User: The target is a molecular chaperone from Eubacteriales.

Target sequence: MEDRVTLQKETMQELLSYSDNLIPALQTLIEELRHNVQEDTPDFLNEVITGINWEIEVYNQCVDLINEKTSYIDKKAMITAVKNLGFSLTSGNQEMVADCLEGDFLPFLNKLALACKMVLE

Starting nanobody, numbered sequentially: QVQLVESGGGLVQPGGSLRLSCVDSRSRISLRYLNWYRQAPGKERELVAALGAYGDTKYADSVKGRFTISRDNAKNTVYLQMRDLKPEDTAVYYCNLIPEGSSDDGPWGQGTQVTVSS

Structure prediction before any mutation:
């Protein structure tokens, strides 16, 4: 088994590749929820949420290495964003879901990608 | 339903090149597992190339080193760049998109004919 830092960096590389696809998908989903809901929009929402959850897992696995270089991402803010998303999903209000994704999670994904790039340099 | 439109096929001489395009009108390509299949007359549809959301690729042995799959999220387009084409590459080419981890084949487009002959 490789050491912990090597595994963290390998996972960060995977995250960067995935974020190149997740961020455009999230932007498309936000627009769709607001202006053009389609029959498969609920399935697409679930795909995006699954991707967001995976990136949160990567953050949790790598927070010690990220914080060694910078205090880039506030864990309390992330926990609050997850709670707000959960509330919005159970509300049935697609505008509220879109607001949460755009206001909380789009910045989170961009910041996490940047932090991973800084660690891997 | 999802509308996939393949294009870029045609008649080409052996050794030639073509680039196939697959446009997804629902903008779902970013997180899906992207595939190109081909079907020659009287044969089963076979996987040619695949590209996952994490950047992982898979190619049929018969096309390795000659074909390249890629995506352009801004254009909602999947590409198959084909080089050094051979007569055995003659087929109708189809793209599809499946969710990561799914075993289902997604909906099929109409396909685009590639014919390689001297």
């Amino acid at each position: 088994m490789e050491d912990r830092v090597t595994l963290q960096k390998e996972t960060m590389q995977e995250l960067l590749s995935y974020s190149d696809n997740l961020i455009p998908a999230l932007q498309t989903l936000i627009e769709e929820l607001r202006h053009n809901v389609q029959e498969d929009t609920p399935d697409f929402l679930n795909e995006v949420i699954t991707g967001i959850n995976w990136e949160i897992e990567v953050y949790n696995q790598c927070v010690d290495l990220i914080n060694e270089k910078t205090s880039y991402i506030d864990k309390k803010a992330m926990i609050t964003a997850v709670k707000n998303l959960g509330f919005s999903l159970t509300s049935g209000n697609q505008e509220m879901v879109a607001d949460c994704l755009e206001g909380d999670f789009l910045p989170f994904l961009n910041k996490l990608a940047l932090a991973c790039k800084m660690v891997l340099e | 339903q999802v509308q996939l439109v393949e294009s870029g096929g045609g008649l080409v001489q052996p050794g030639g090149s073509l680039r196939l395009s697959c446009v997804d009108s629902r903008s779902r390509i970013s997180l899906r597992y992207l595939n190109w299949y081909r079907q020659a007359p009287g044969k089963e549809r076979e996987l040619v190339a695949a590209l996952g959301a994490y950047g992982d690729t898979k190619y049929a042995d018969s096309v390795k080193g000659r074909f390249t799959i890629s995506r352009d999220n801004a254009k909602n387009t999947v590409y198959l760049q084909m080089r050094d084409l051979k007569p055995e590459d003659t087929a109708v080419y189809y793209c599809n998109l499946i969710p990561e981890g799914s075993s289902d084949d997604g909906p099929w487009g109409q396909g685009t004919q590639v014919t390689v002959s001297s």

Expert: Every structure and binding effect here is computed, not measured.

User: Does R28→K weaken or strengthen predicted binding?

Expert: It weakens it sharply. In CDR1, R28 forms salt bridges with the target's E32 and D40 and rests against its F44. Lysine keeps the charge with a shorter reach, but the variant has no reliable modelled placement, so contacts cannot explain the loss.

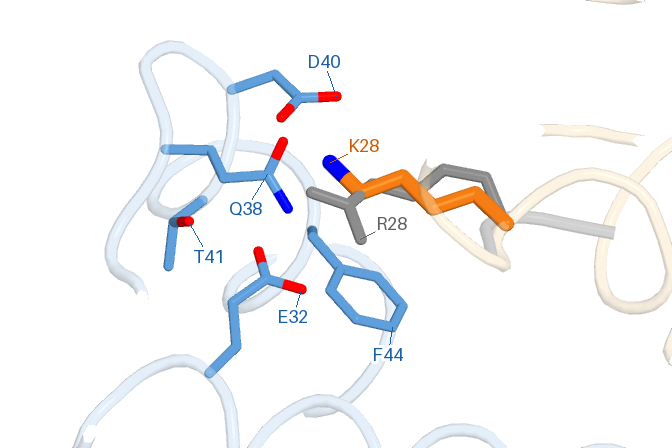
R28→K, overlaid on the earlier pose, near target E32, D40 and F44, with the old side chain gray, the new one orange and target residues blue. In every panel, a dashed line is a polar contact in that particular model; some don't hold up in repeat predictions, and the text doesn't count them.

User: Does S30→I undermine what the starting design does well?

Expert: Yes, the prediction is far worse. S30, also in CDR1, lies against the target's N21 and A25, and with isoleucine the binding arrangement becomes uncertain. A side chain that branches so near the backbone may fit poorly against that helix.

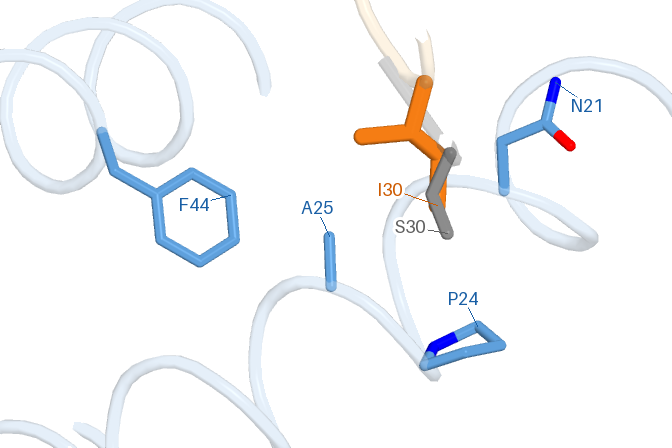
S30→I beside target N21, P24, A25 and F44.

User: Does the nanobody bind better with L31→M and Y54→M?

Expert: No, it is predicted to bind much worse. L31 in CDR1 nestles among the target's Y18, N21, L22, A25, E47 and V48, while Y54 in CDR2 meets the target's E14, Y18 and W54. Flexible methionines may fill these spaces less snugly, but no dependable complex emerges, and neither mutation can be blamed alone.

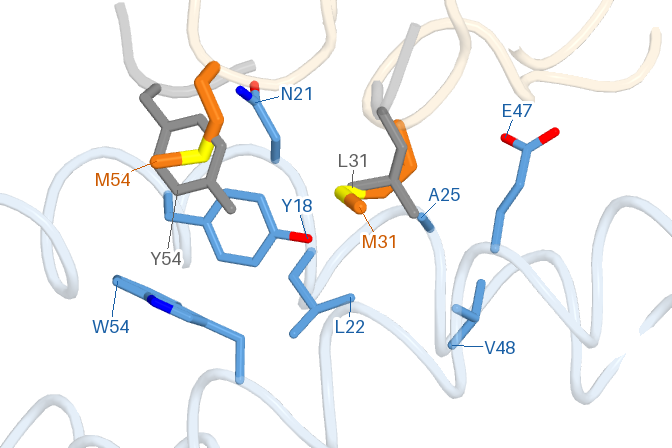
L31→M and Y54→M with target residues including Y18, L22, V48 and W54.

User: So if I introduce A53→L, does binding go down?

Expert: No, it is expected to hold steady. A53 in CDR2 touches the target's Y18 and hydrogen bonds through its backbone to the target's N21. Leucine does the same, so its extra bulk seems to add nothing. The starting design remains the best so far.

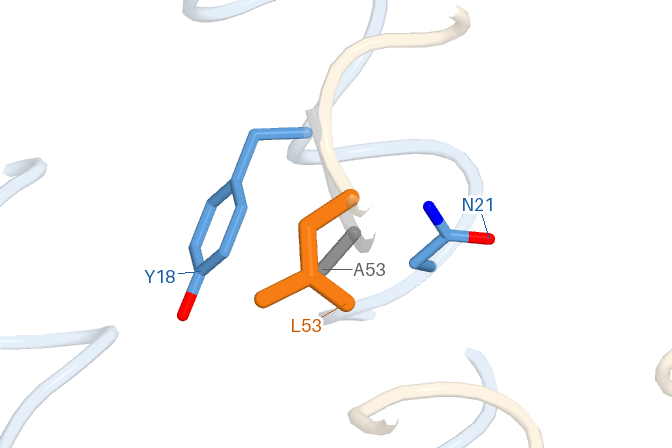
A53→L next to target Y18 and N21.

User: Does Y54→H help, hurt or make no difference?

Expert: It helps in the prediction. Histidine keeps tyrosine's contacts with the target's E14, Y18 and W54 and adds a hydrogen bond to E14. A ring that can also donate to that carboxylate plausibly explains the gain, and H54 is carried forward.

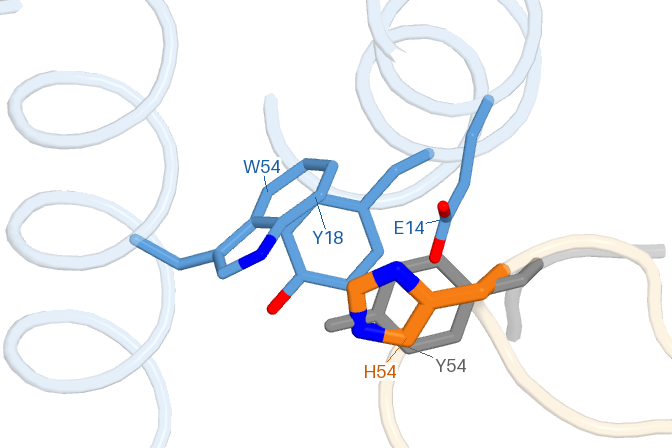
Y54→H among target E14, Y18 and W54.

User: If the best design so far acquires S30→I, which way would binding move?

Expert: Steeply downward, most likely. Serine's fit against the target's N21 and A25 again gives way to an uncertain placement. Having H54 does not rescue isoleucine here.

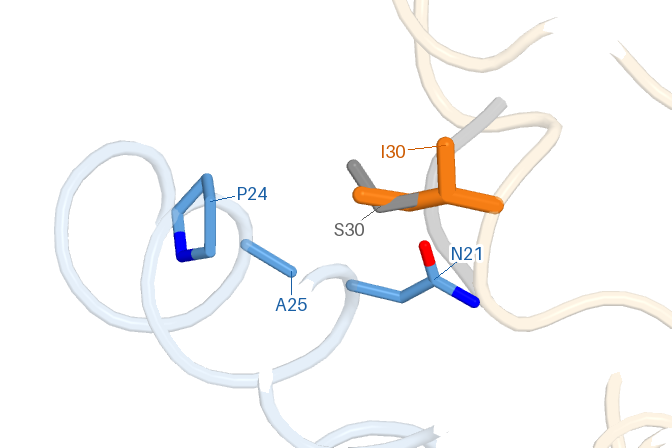
S30→I beside target N21, P24 and A25.

User: Do R28→Y, S30→N and L31→W together weaken or strengthen binding?

Expert: They greatly weaken predicted binding. Tyrosine lacks the charge that pairs R28 with the target's E32 and D40, and tryptophan may be too large for leucine's niche by the target's L22 and V48. With no trustworthy structure, those effects cannot be separated from that of asparagine.

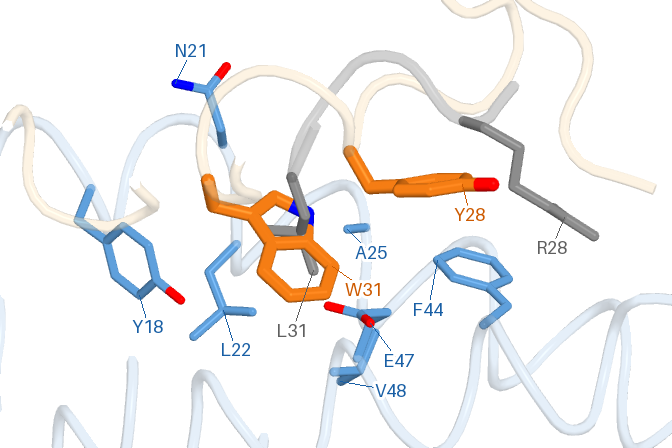
L31→W and R28→Y with target residues including Y18, L22, F44 and V48.

User: Do S27→R, R28→N and S30→R undermine the best design so far?

Expert: Yes, severely, according to the prediction. S27 in CDR1 only grazes the target's T28 and F44, but R28 supplies salt bridges that neutral asparagine cannot. The neighboring arginines apparently fail to compensate, though the complex is too uncertain to say which mutation matters.

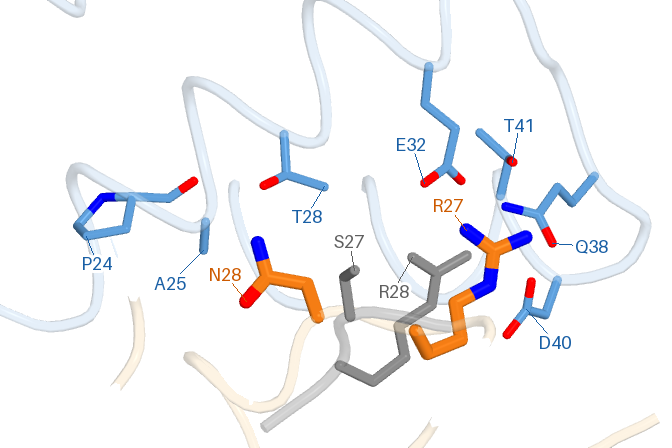
S27→R and R28→N, overlaid on the earlier pose, near target T28, E32 and D40.

User: Is binding better with S30→H, L31→H and R32→E?

Expert: No, it is computed to be far worse. R32 in CDR1 forms a salt bridge with the target's E47, which glutamate would be expected to repel. Histidine also brings polarity to L31's largely hydrophobic niche. Both are only inferences, because this variant has no settled placement.

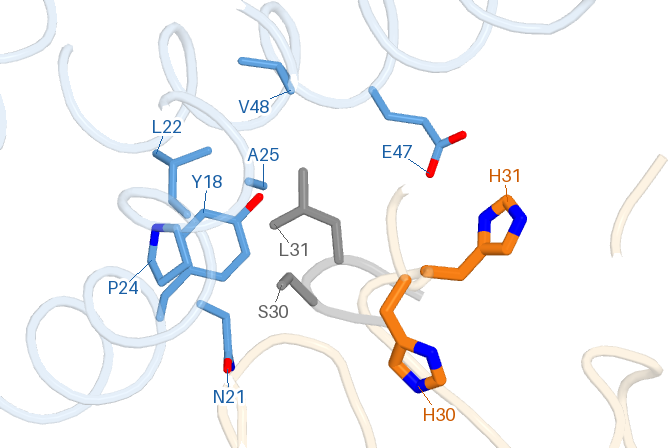
L31→H and S30→H, overlaid on the earlier pose, near target N21, L22, A25 and V48.

User: If I introduce S30→T, L31→F and A53→S, does binding go down?

Expert: Yes, predicted binding drops heavily. Threonine adds a branch beside the target's A25, phenylalanine puts a rigid ring in leucine's place, and serine adds a hydroxyl near the target's Y18. Any of these could contribute, and no credible arrangement emerges to distinguish them.

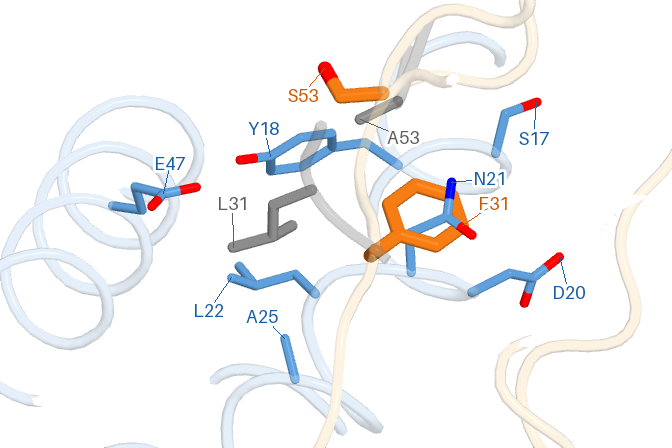
L31→F and A53→S, overlaid on the earlier pose, near target Y18, N21, L22 and E47.

User: How would you rate S30→Y with H54→Y: helpful, harmful or neutral?

Expert: Helpful, as modelled. Where S30 touches the target's N21 and A25, Y30 spreads over its P24, A25, T28 and F44 and hydrogen bonds to T28. Restoring Y54 gives up the hydrogen bond to the target's E14, and the nanobody's framework N73 loses contact with the target's P24.

This variant differs from the start only by S30→Y, so that mutation earns the credit, probably because its ring covers nonpolar surface while its hydroxyl finds a partner. Y30 and Y54 are carried forward.

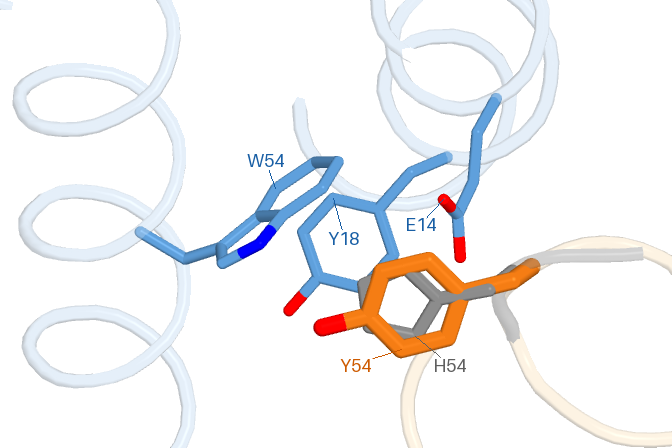
H54→Y among target E14, Y18 and W54.

User: Suppose this design acquires A53→S alone. Which direction does binding move?

Expert: Downward, the prediction says. Serine keeps both the contact with the target's Y18 and the backbone hydrogen bond to its N21, so the contacts do not explain the decline. Since leucine is tolerated earlier, a nonpolar side chain may simply suit that aromatic neighbor better.

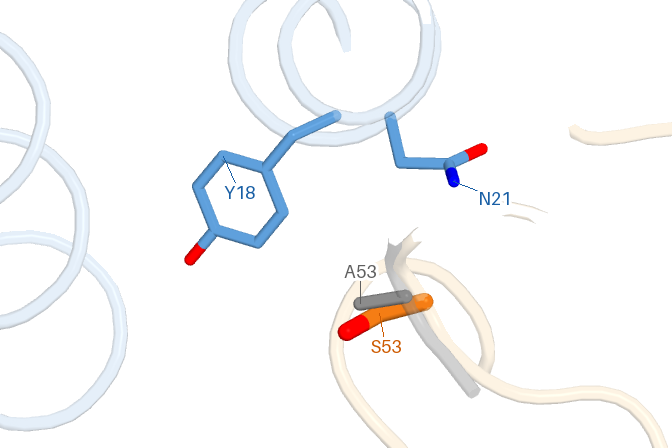
A53→S next to target Y18 and N21.

User: Do R28→K and A53→L weaken or strengthen binding?

Expert: Neither; predicted binding is steady. K28 reproduces arginine's salt bridges to the target's E32 and D40 and its contact with F44. L53 still touches the target's Y18 but loses the backbone bond to N21, while the nanobody's R26 switches its salt bridge from target D40 to E39.

Lysine can therefore serve at position 28 in this setting, perhaps because Y30 now steadies the loop. Neither mutation is kept.

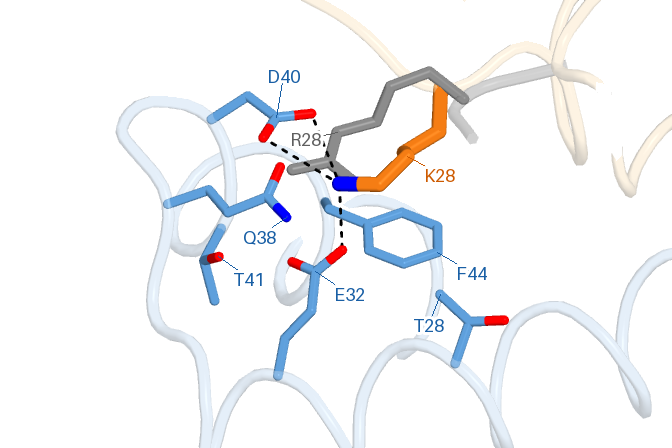
R28→K near target E32, D40 and F44.

User: Does S27→F undermine the best design so far?

Expert: Yes, the modelled loss is large. Serine merely brushes the target's T28 and F44, and phenylalanine only skims its D40. Elsewhere, the nanobody's R26 loses its salt bridge to target D40, Y30 its packing against target T28, and L31 its contact with target A25. The ring seems to disturb CDR1 while offering little in return.

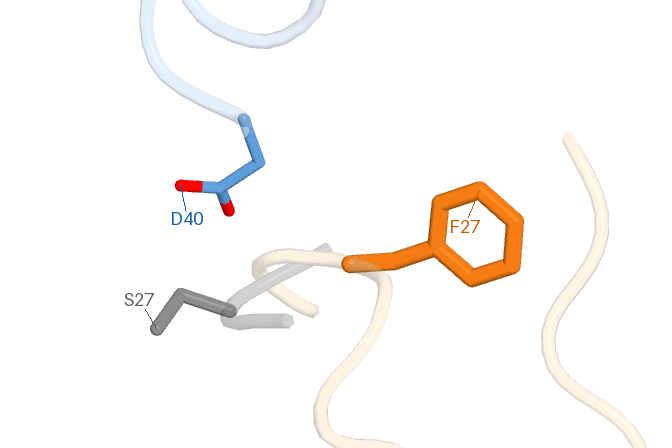
S27→F near target D40, with the old binder overlaid on the new pose.

User: Does the nanobody bind better with R26→K, R28→K and Y54→K?

Expert: Yes, it is predicted to bind better. In CDR1, K26 pairs with the target's E39 in place of D40, and K28 retains the contacts with target E32, D40 and F44. K54 leaves the target's E14 but still lies against its Y18 and W54, presumably through lysine's hydrocarbon stem.

These contacts do not clearly explain the gain, and no single mutation can claim it. All three are carried forward.

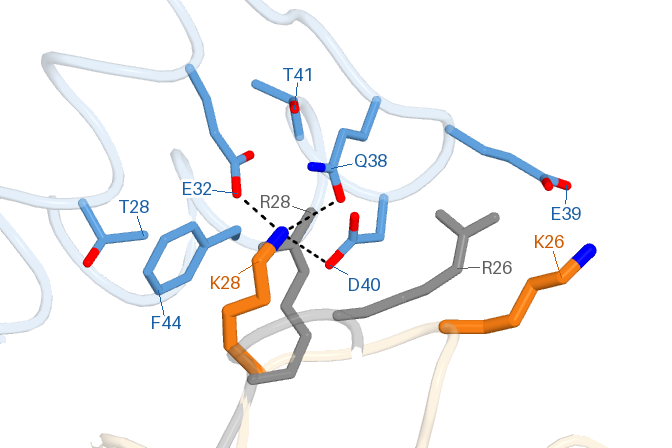
R28→K and R26→K near target E32, E39, D40 and F44.

User: So if I add S27→N and K54→F, does binding go down?

Expert: No, the prediction stays about level. N27, like the serine it replaces, scarcely reaches the target's D40, and F54 meets the target's Y18 and W54 as lysine does. The nanobody's K28 gains a backbone hydrogen bond to target D40, while K26 loses its salt bridge to target E39. These shifts may cancel out, and the best design so far stands.

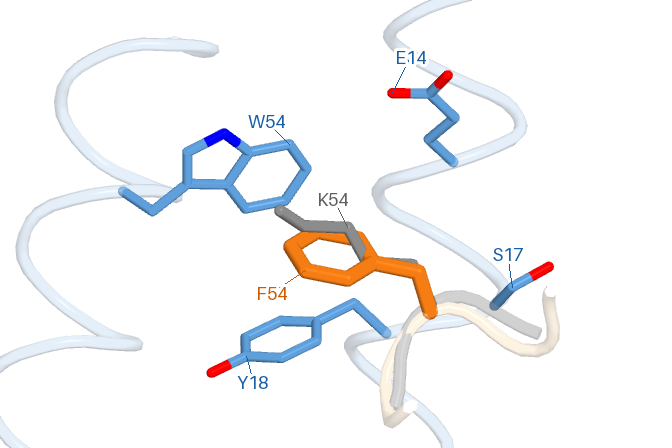
K54→F near target E14, S17, Y18 and W54.

User: Is Y30→T helpful, harmful or neutral?

Expert: Harmful to predicted binding. Threonine reaches only the target's N21 and A25, giving up tyrosine's contacts with P24, T28 and F44 and its hydrogen bond to T28. It has a hydroxyl too, but apparently lacks the length to use it here, so Y30 stays.

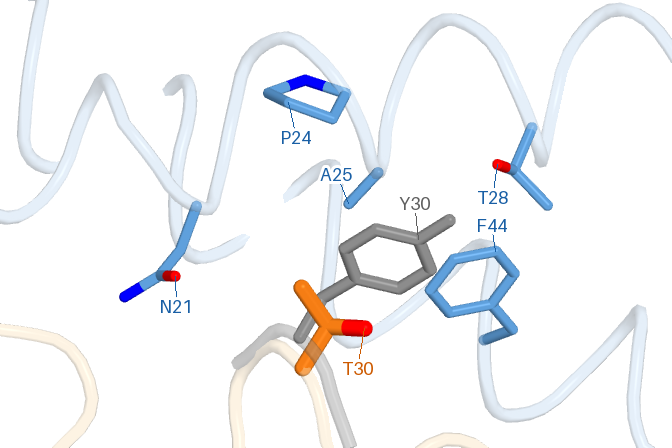
Y30→T beside target N21, P24, A25, T28 and F44.

User: Which design is best overall?

Expert: The one carrying R26→K, R28→K, S30→Y and Y54→K. It is predicted to bind far better than the start, and its interface is modelled with confidence.

Final sequence: QVQLVESGGGLVQPGGSLRLSCVDSKSKIYLRYLNWYRQAPGKERELVAALGAKGDTKYADSVKGRFTISRDNAKNTVYLQMRDLKPEDTAVYYCNLIPEGSSDDGPWGQGTQVTVSS

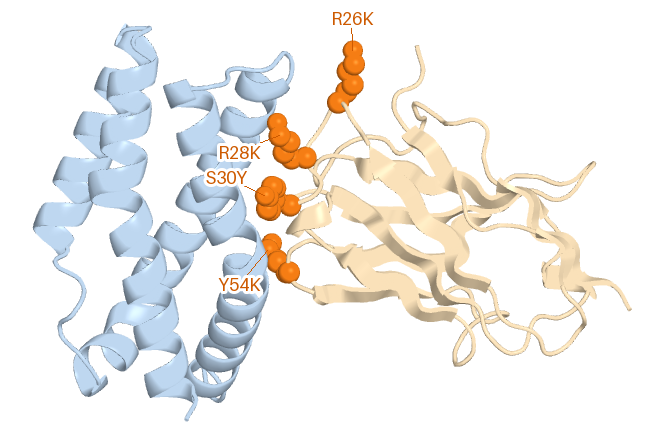
The final complex, with the target pale blue, the nanobody pale orange and the side chains that differ from the start as orange spheres.

User: What does this target want from a binder?

Expert: The predictions favor a CDR1 with positive charges flanking a hydrophobic center. The nanobody's positions 26, 28 and 32 meet the target's E39, its E32 and D40, and its E47, respectively, though lysine at 28 fares well only in designs with Y30. Tyrosine at 30 is the clearest gain, covering the target's P24, A25, T28 and F44. Leucine is the safest choice at 31, against the target's Y18, L22 and V48, although its replacements all come with other mutations.

In CDR2, the predictions favor alanine at 53, with leucine tolerated. Position 54 accepts an aromatic ring or lysine against the target's Y18 and W54. The framework's R71 and N73 support the interface at the target's N21.

They argue against phenylalanine at the nanobody's position 27, isoleucine or threonine at 30, and serine at 53. Removing the positive charge at 28 or reversing it at 32 also looks risky, though that evidence comes only from combined mutations.